Side-chain swaps in a minibinder against an AraC family regulator

The starting design was a 65-residue minibinder modelled against an AraC family transcriptional regulator from Achromobacter.

Target sequence: MLDADFLARFLPGQRHRLVRLQVADGIELCHWQSAFEHPITVHTRDDGGRVLLSYQLRGSTDCWLEGGIAGRGEAVRETSGCVYYTPDRRGRFVQQGVCESLTVALRPDVLRSWIEDTDAPLRRSLDSGSCFRTGYRCEKLHQAALAISRELKHLRTPVCDTPGARLIREAQAMMLTGLFLETGHADIRRANAATPERQRLMAARDYLLADLAHPPTLAQMAAETGLSAMRIKRGFRELFGHSVYALFQQTRMREGRRLLRAGKVTVMEVAFDLGYSNPSHFAAAFRKEFGVGPGEYKRGTQLSRSNHRDV

Starting design: MKRYRKRDRYRDESGNIYPATLTAYEDDDGDIELELEIQSSEGVSIILFNKVSRDFVEELDMEEV

Computed backbone of the complex, before any changes:
């Protein structure tokens, strides 16, 4: 059995403390503390496709995310938050010195159920298929993150799991999410003009993903947004980390997975809803994307509802 | 470069227990980096530590791979 104290015996000047709480179905609170005399690297893969709302209470973290801004590191600075969302997220994080962060990890369907406003930045990021945005600064967000962090620093095992404790933790996750959302709205209004090209690229993405059964052509996207086809292709790789086709196909397959998980429709119905005239082509694409056939996935989801496995 | 591996379990501060794999990488100078892979229901995390004592490999009875 490994834990932070055991590892610290062999890693002088390298300590960490990880708290992860399943708050409710699809909601997790995570608290990270570290003190590293030497830089450490953390590689992550999130096969659940969760939305991570992370607030950096102390220290800074350098991040490189697959599907984010390609080829460039981003700094998540002290007293600021960030939003991560990429399907099958792969990231590299480098930390040194004292770091502390608090993260809310949300399944996308949970976040959608909380936010009906399709113009909300977090909601648009979900619908577009990926997001990495830093610079979330707000005093209320800071104080909320600090208060929750203080509780998690002194957490004792076994963790209290009464209905009241679960309600309090869920309320904390919702409050943090609301504060991220409100901070993001203010930042967008004060942000400086995102460059006109970036705004048009986001519009191109929204236009691409508006109807997964009948996607526009690259020429139609160019006409709708005022960008050349070349600028759209380059911008999608730079801003979203995917080609136009790859982003569309990934979004299309993830929507299929969502519909199958909801359990209200057959595999054939999902295939036709996503614009496949041949359900076998949908099944092949689904297996290519997720490693399992859509029928098998649907049955497995219904049989293992309480299963916490997600790799 | 030599590699050593052990499958184990990781316990976090909230008492969750995860399947974990340790992989130690020894370079020609005898310096060791340790890779801790933690598997959870929500994904995989790999933490890379450097400047690890060789006693760690021996104390855990890690197997060369």
């Amino acid at each position: 059995m490994l834990d932070a104290d055991f590892l610290a015996r062999f890693l002088p000047g390298q300590r960490h403390r990880l708290v992860r709480l399943q708050v409710a179905d699809g909601i997790e609170l995570c608290h990270w503390q570290s003190a590293f005399e030497h830089p450490i690297t953390v590689h992550t893969r999130d096969d659940g496709g969760r939305v991570l709302l992370s607030y950096q209470l102390r220290g800074s973290t350098d991040c490189w995310l697959e599907g984010g801004i390609a080829g460039r590191g981003e700094a998540v600075r002290e007293t600021s938050g960030c939003v991560y969302y990429t399907p099958d997220r792969r990231g590299r994080f480098v930390q040194q010195g004292v770091c502390e962060s608090l993260t809310v990890a949300l399944r996308p369907d949970v976040l959608r159920s909380w936010i009906e406003d399709t113009d909300a930045p977090l909601r648009r990021s979900l619908d577009s298929g990926s997001c990495f945005r830093t610079g979330y600064r707000c005093e209320k967000l800071h104080q909320a993150a600090l208060a929750i962090s203080r509780e998690l620093k002194h957490l004792r095992t076994p963790v209290c799991d009464t209905p009241g404790a679960r309600l309090i933790r869920e309320a904390q996750a919702m409050m943090l999410t609301g504060l991220f959302l409100e901070t993001g709205h203010a930042d967008i209004r004060r942000a400086n003009a995102a460059t006109p090209e970036r705004q048009r690229l986001m519009a191109a993405r929204d236009y691409l993903l508006a109807d997964l059964a009948h996607p526009p052509t690259l020429a139609q996207m160019a006409a709708e947004t005022g960008l050349s086809a070349m600028r759209i292709k380059r911008g999608f790789r730079e801003l979203f980390g995917h080609s136009v086709y790859a982003l569309f196909q990934q979004t299309r397959m993830r929507e299929g997975r969502r519909l199958l998980r909801a359990g209200k429709v057959t595999v054939m119905e999902v295939a036709f809803d996503l614009g496949y005239s041949n359900p076998s082509h949908f099944a092949a694409a689904f297996r290519k994307e997720f490693g399992v056939g859509p029928g098998e996935y649907k049955r497995g989801t219904q049989l293992s509802r309480s299963n916490h496995r997600d790799v | 470069m030599k590699r050593y591996r052990k499958r184990d379990r990781y316990r976090d501060e909230s008492g969750n227990i995860y399947p974990a794999t340790l992989t130690a990488y020894e370079d020609d100078d005898g310096d060791i980096e340790l890779e801790l892979e933690i598997q959870s229901s929500e994904g995989v995390s790999i933490i890379l530590f450097n400047k690890v004592s060789r006693d760690f490999v021996e104390e855990l009875d890690m197997e060369e791979v």

The binder sat with two strands paired to the target's backbone. In the first strand, R9 and R11 hydrogen-bonded to target L2, while the D8 side chain bonded to the backbone of target M1. The fourth strand ran beside target T41, H43 and R45. From the binder's helix, F56 and L60 leaned on target F6, and E59 formed a salt bridge with target R9. None of these binders was made or assayed; both structures and outcomes are predictions.

1. S40Y, in the binder's third strand, was predicted to boost binding greatly. The serine had only grazed target R20, whereas the tyrosine hydrogen-bonded to target H16, lay against L18 and bonded to R20 through its backbone. A ring tipped with a hydroxyl probably suited this partly greasy, partly polar surface. The binder also shifted, bringing its L22 onto target F6 and its L34 onto target F10, at the cost of the salt bridge between its R11 and target D3. This variant became the best design so far.

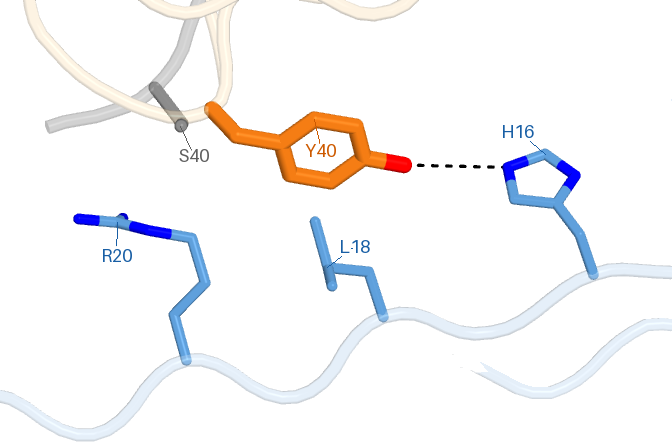
S40Y beside target H16, L18 and R20, with the old binder laid onto the new pose, the old side chain gray, the new one orange and target residues blue. Dashes in these pictures mark polar contacts in a single prediction; some don't hold up in repeat predictions, and the text doesn't count them.

2. With D8K in the first strand and E13S in the following loop, predicted affinity decreased. The lysine still touched target L2 but lacked the aspartate's hydrogen bond to target M1. Binder E13 had made only glancing contacts; in the shifted pose, the serine met target R17 and paired with the backbone of L18. The lost bond may have mattered, but the swaps could not be judged separately, and neither was kept.

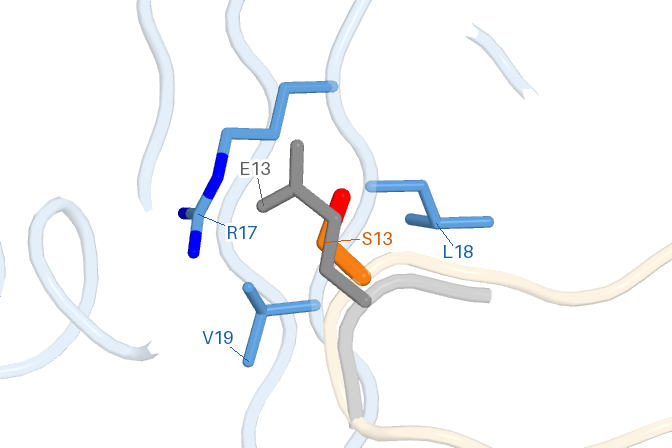
E13S with target R17, L18 and V19, the old binder overlaid on the new pose.

3. Combining E13S with another loop swap, E42Q, was predicted to diminish binding. The serine again met target R17 and L18. Binder position 42, previously just within reach of target S304 and H308, now touched target R50 and made a backbone hydrogen bond with D47. As the pose moved, however, binder Y10 left target D3 and L7, and binder S14 lost its bond to target R17. These losses may have outweighed the gains.

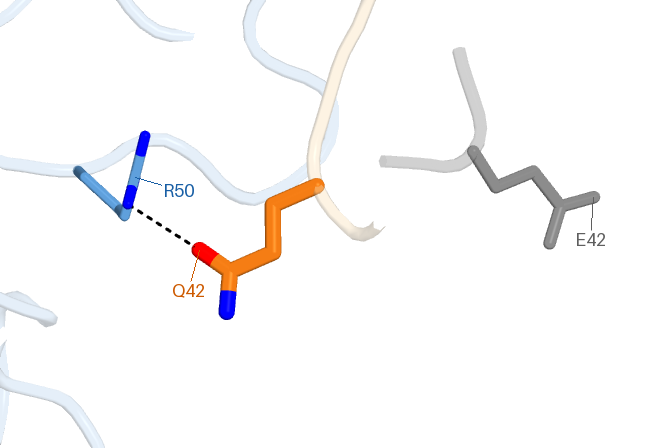
E42Q with target R50, the old binder overlaid on the new pose.

4. D8F alone decreased predicted affinity. Phenylalanine kept the contact with target L2, but its ring could not accept the hydrogen bond from the backbone of M1. The binder shifted, and its G43, S45 and I47 lost their backbone pairing with target D47, R45 and H43. The aspartate's bond may therefore have helped hold the whole binder in register.

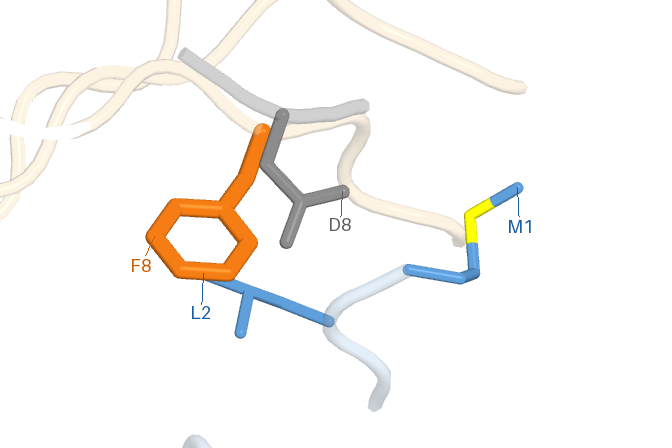
D8F with target M1 and L2.

5. A20L, in the second strand, left predicted affinity about the same. Leucine rested against target L2, which alanine had scarcely reached, but binder L22 lost its own contact with that residue. One hydrophobic contact seemed to have replaced another, and the swap was not retained.

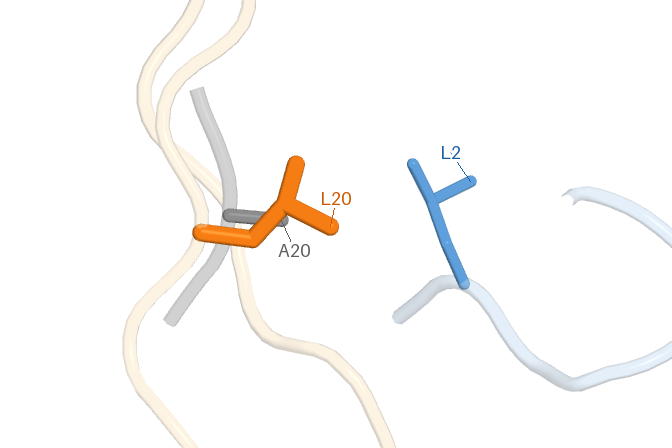
A20L with target L2.

6. The loop swap E13L, together with I46Y in the fourth strand, was predicted to diminish binding sharply. Unlike the loosely engaged glutamate, the leucine settled against target V19, L155, R156 and T157. The tyrosine lay on target H43, where isoleucine had contacted target W32. The pose changed, breaking a salt bridge between binder E37 and target R45. Either swap could have drawn the binder into a poorer fit.

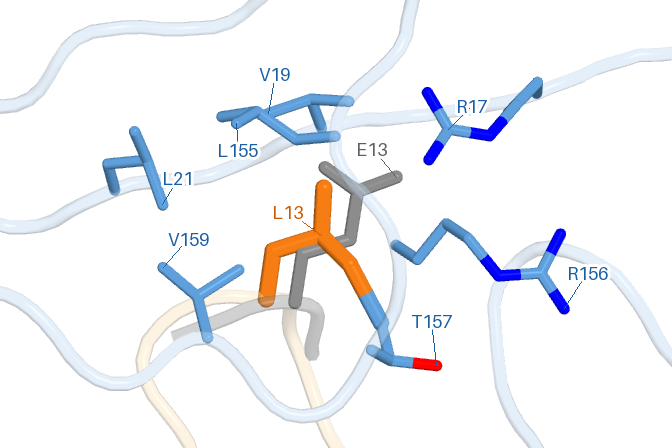
E13L with target R17, V19, L21, L155, R156, T157 and V159, the old binder overlaid on the new pose.

7. A large decrease in predicted affinity followed D8E with the third-strand swap L34H. Glutamate preserved the aspartate's contacts with target M1 and L2, and histidine, like leucine, touched target F10. Elsewhere, binder V52 left target F10, binder L48 left target V42, and binder S45 lost its backbone bond with target R45. A polar histidine on a hydrophobic patch was a plausible cause, although no variant isolated it.

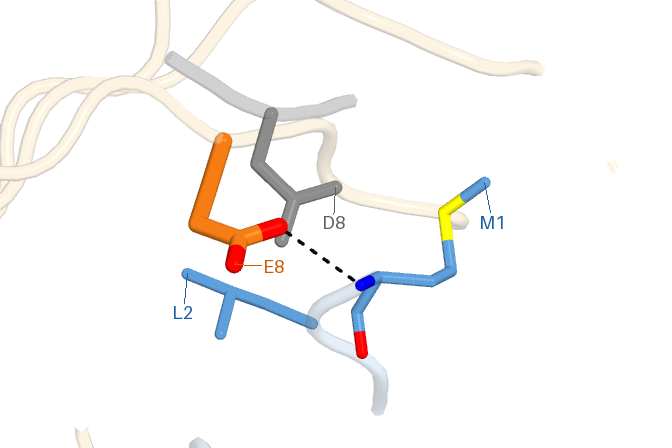
D8E with target M1 and L2.

8. L22A in the second strand and E59H in the helix were together predicted to diminish binding. Alanine fell short of target L2 and F6, both of which the leucine had touched, and histidine gave up the glutamate's salt bridge with target R9. Neither new residue held a stable contact, so either loss could have been responsible.

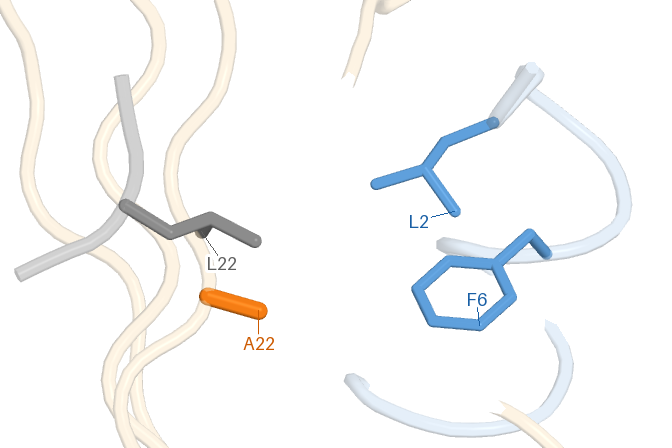
L22A with target L2 and F6.

9. For D8L with the second-strand swap I17V, predicted affinity decreased. Valine maintained the isoleucine's contact with target M1. Leucine stayed against target L2 but could not hydrogen-bond to M1, and the pose shifted. This echoed D8K and D8F and suggested a need for a hydrogen-bond acceptor at binder position 8, though I17V may have contributed.

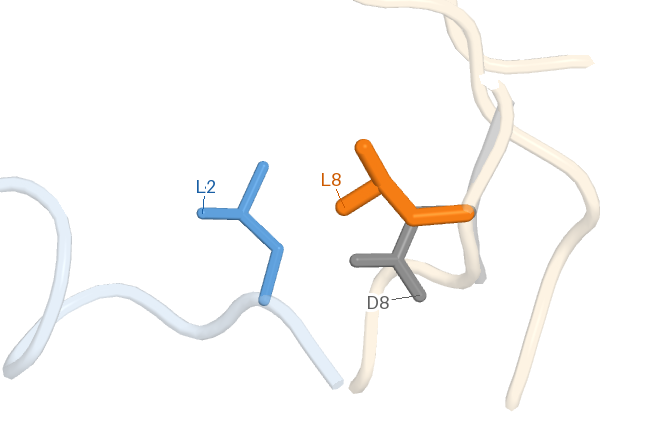
D8L with target L2, the old binder overlaid on the new pose.

10. R9M in the first strand and L48V in the fourth were predicted to leave binding essentially unchanged. Methionine reproduced the arginine's contact with target M1 and its backbone bond with L2, neither of which required a charge. Valine lost the leucine's contacts with target L11 and V42 but, in a shifted pose, paired with the backbone of target T41. The exchange appeared roughly even, and neither swap was carried forward.

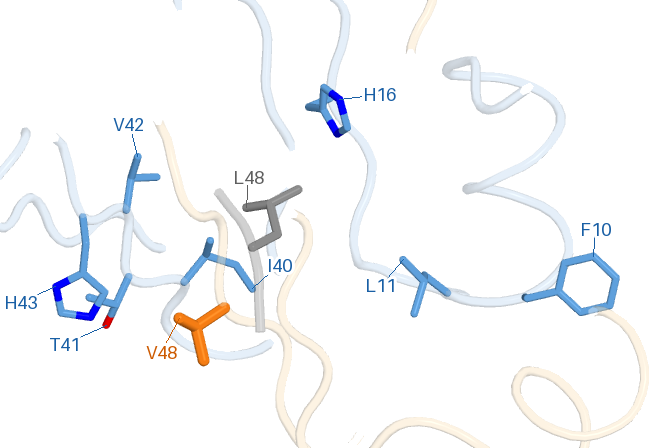
L48V with target F10, L11, H16, I40, T41, V42 and H43.

11. The loop swap E42Y made little difference to predicted affinity. Where glutamate had only skimmed the target, tyrosine hydrogen-bonded to target R20 and E28, lay against R50, and made backbone bonds with D47 and G48. The accompanying shift pulled binder Y10 from target D3 and L7 and broke the bond from binder S14 to target R17, perhaps cancelling the benefit. The best design so far still carried S40Y alone.

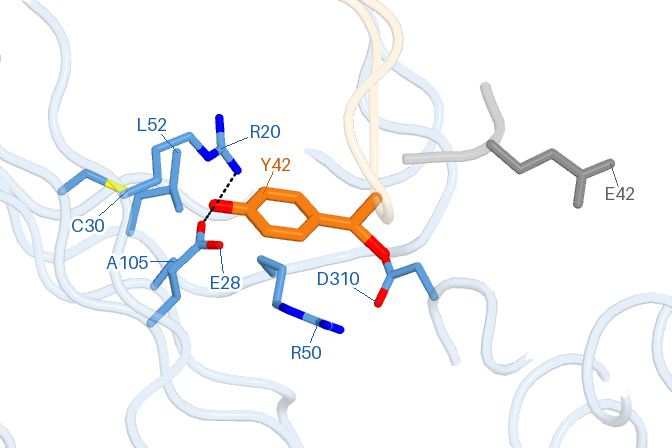
E42Y with target R20, E28, C30, R50, L52, A105 and D310, the old binder overlaid on the new pose.

12. With V44F and I47T, both in the fourth strand, predicted affinity increased. Valine had only brushed target R45 and D46, whereas the larger phenylalanine lay against target R20 and D46. Threonine kept the backbone bond with target H43 but lost the isoleucine's packing there, and binder I46 gained a contact with target V42. Aromatic rings often sit favorably against arginine, which may explain the gain, but neither swap was tried alone. Both entered the best design so far.

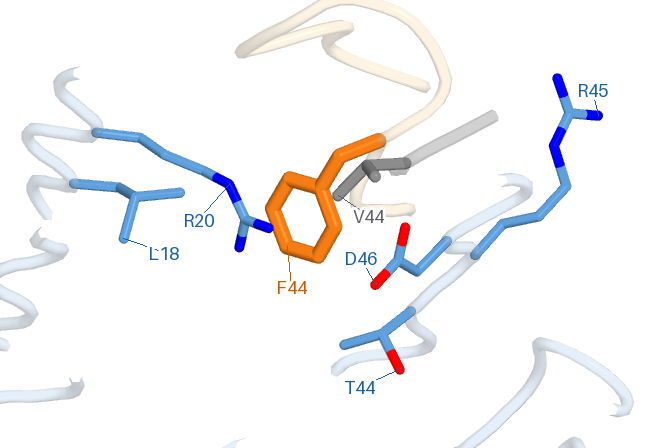
V44F with target L18, R20, T44, R45 and D46.

13. Y25I, in the second strand, was predicted to have no appreciable effect on binding. Neither side chain made lasting contact with the target, which probably explained the tolerance, although binder S41 no longer rested against target R20. The swap was not kept.

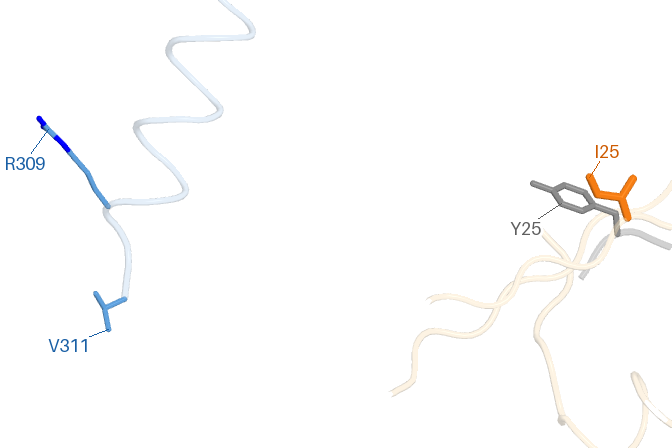
Y25I with target R309 and V311.

14. R3V in the first strand, with I38N in the third, was predicted to diminish binding greatly. Binder position 3 had no stable target contact before or after, and position 38 remained at the fringe of target H16, so the direct contacts did not explain the result. Elsewhere, binder S14 and N16 lost contacts with target R156, and binder I46 left target V42. Asparagine, which favors strands less than isoleucine does, may have unsettled the binder's sheet.

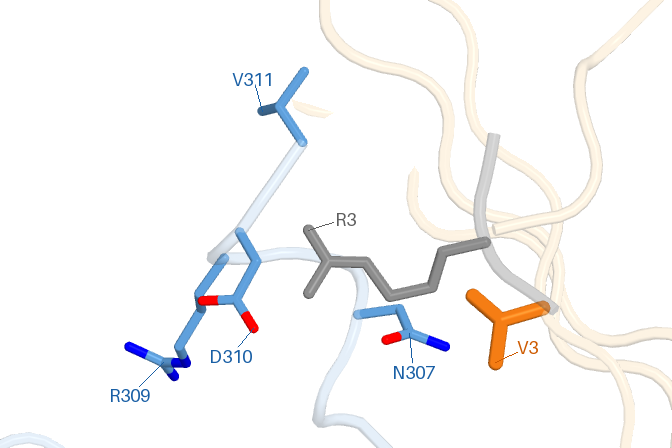
R3V with target N307, R309, D310 and V311.

The best design overall was variant 12, which carried S40Y, V44F and I47T. Its predicted affinity was far above that of the starting design, and its interface was modelled with confidence.

Final design: MKRYRKRDRYRDESGNIYPATLTAYEDDDGDIELELEIQYSEGFSITLFNKVSRDFVEELDMEEV

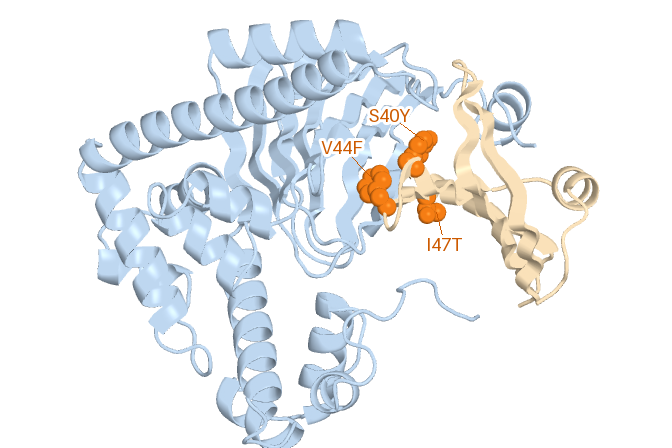
The final complex, with the target pale blue, the binder pale orange and the side chains that differ from the start as orange spheres.

Taken together, the predictions favored a binder whose backbone paired with target L2 through positions 9 and 11, and with target D47, R45 and H43 through positions 43, 45 and 47. The clearest side-chain preference was tyrosine at binder position 40, against target H16 and L18. Phenylalanine at 44, beside target R20, was favored in combination with threonine at 47. Position 8 did best with aspartate bonded to the backbone of target M1. Less directly, paired swaps supported keeping leucines at 22 and 34 against target F6 and F10, isoleucines at 38 and 46, and glutamate at 59 opposite target R9. The predictions argued against removing the acceptor at position 8 and, more tentatively, against shrinking those hydrophobic residues or making them polar. Extra contacts from loop positions 13 and 42 came with a shifted pose and brought no predicted gain in the variants tried.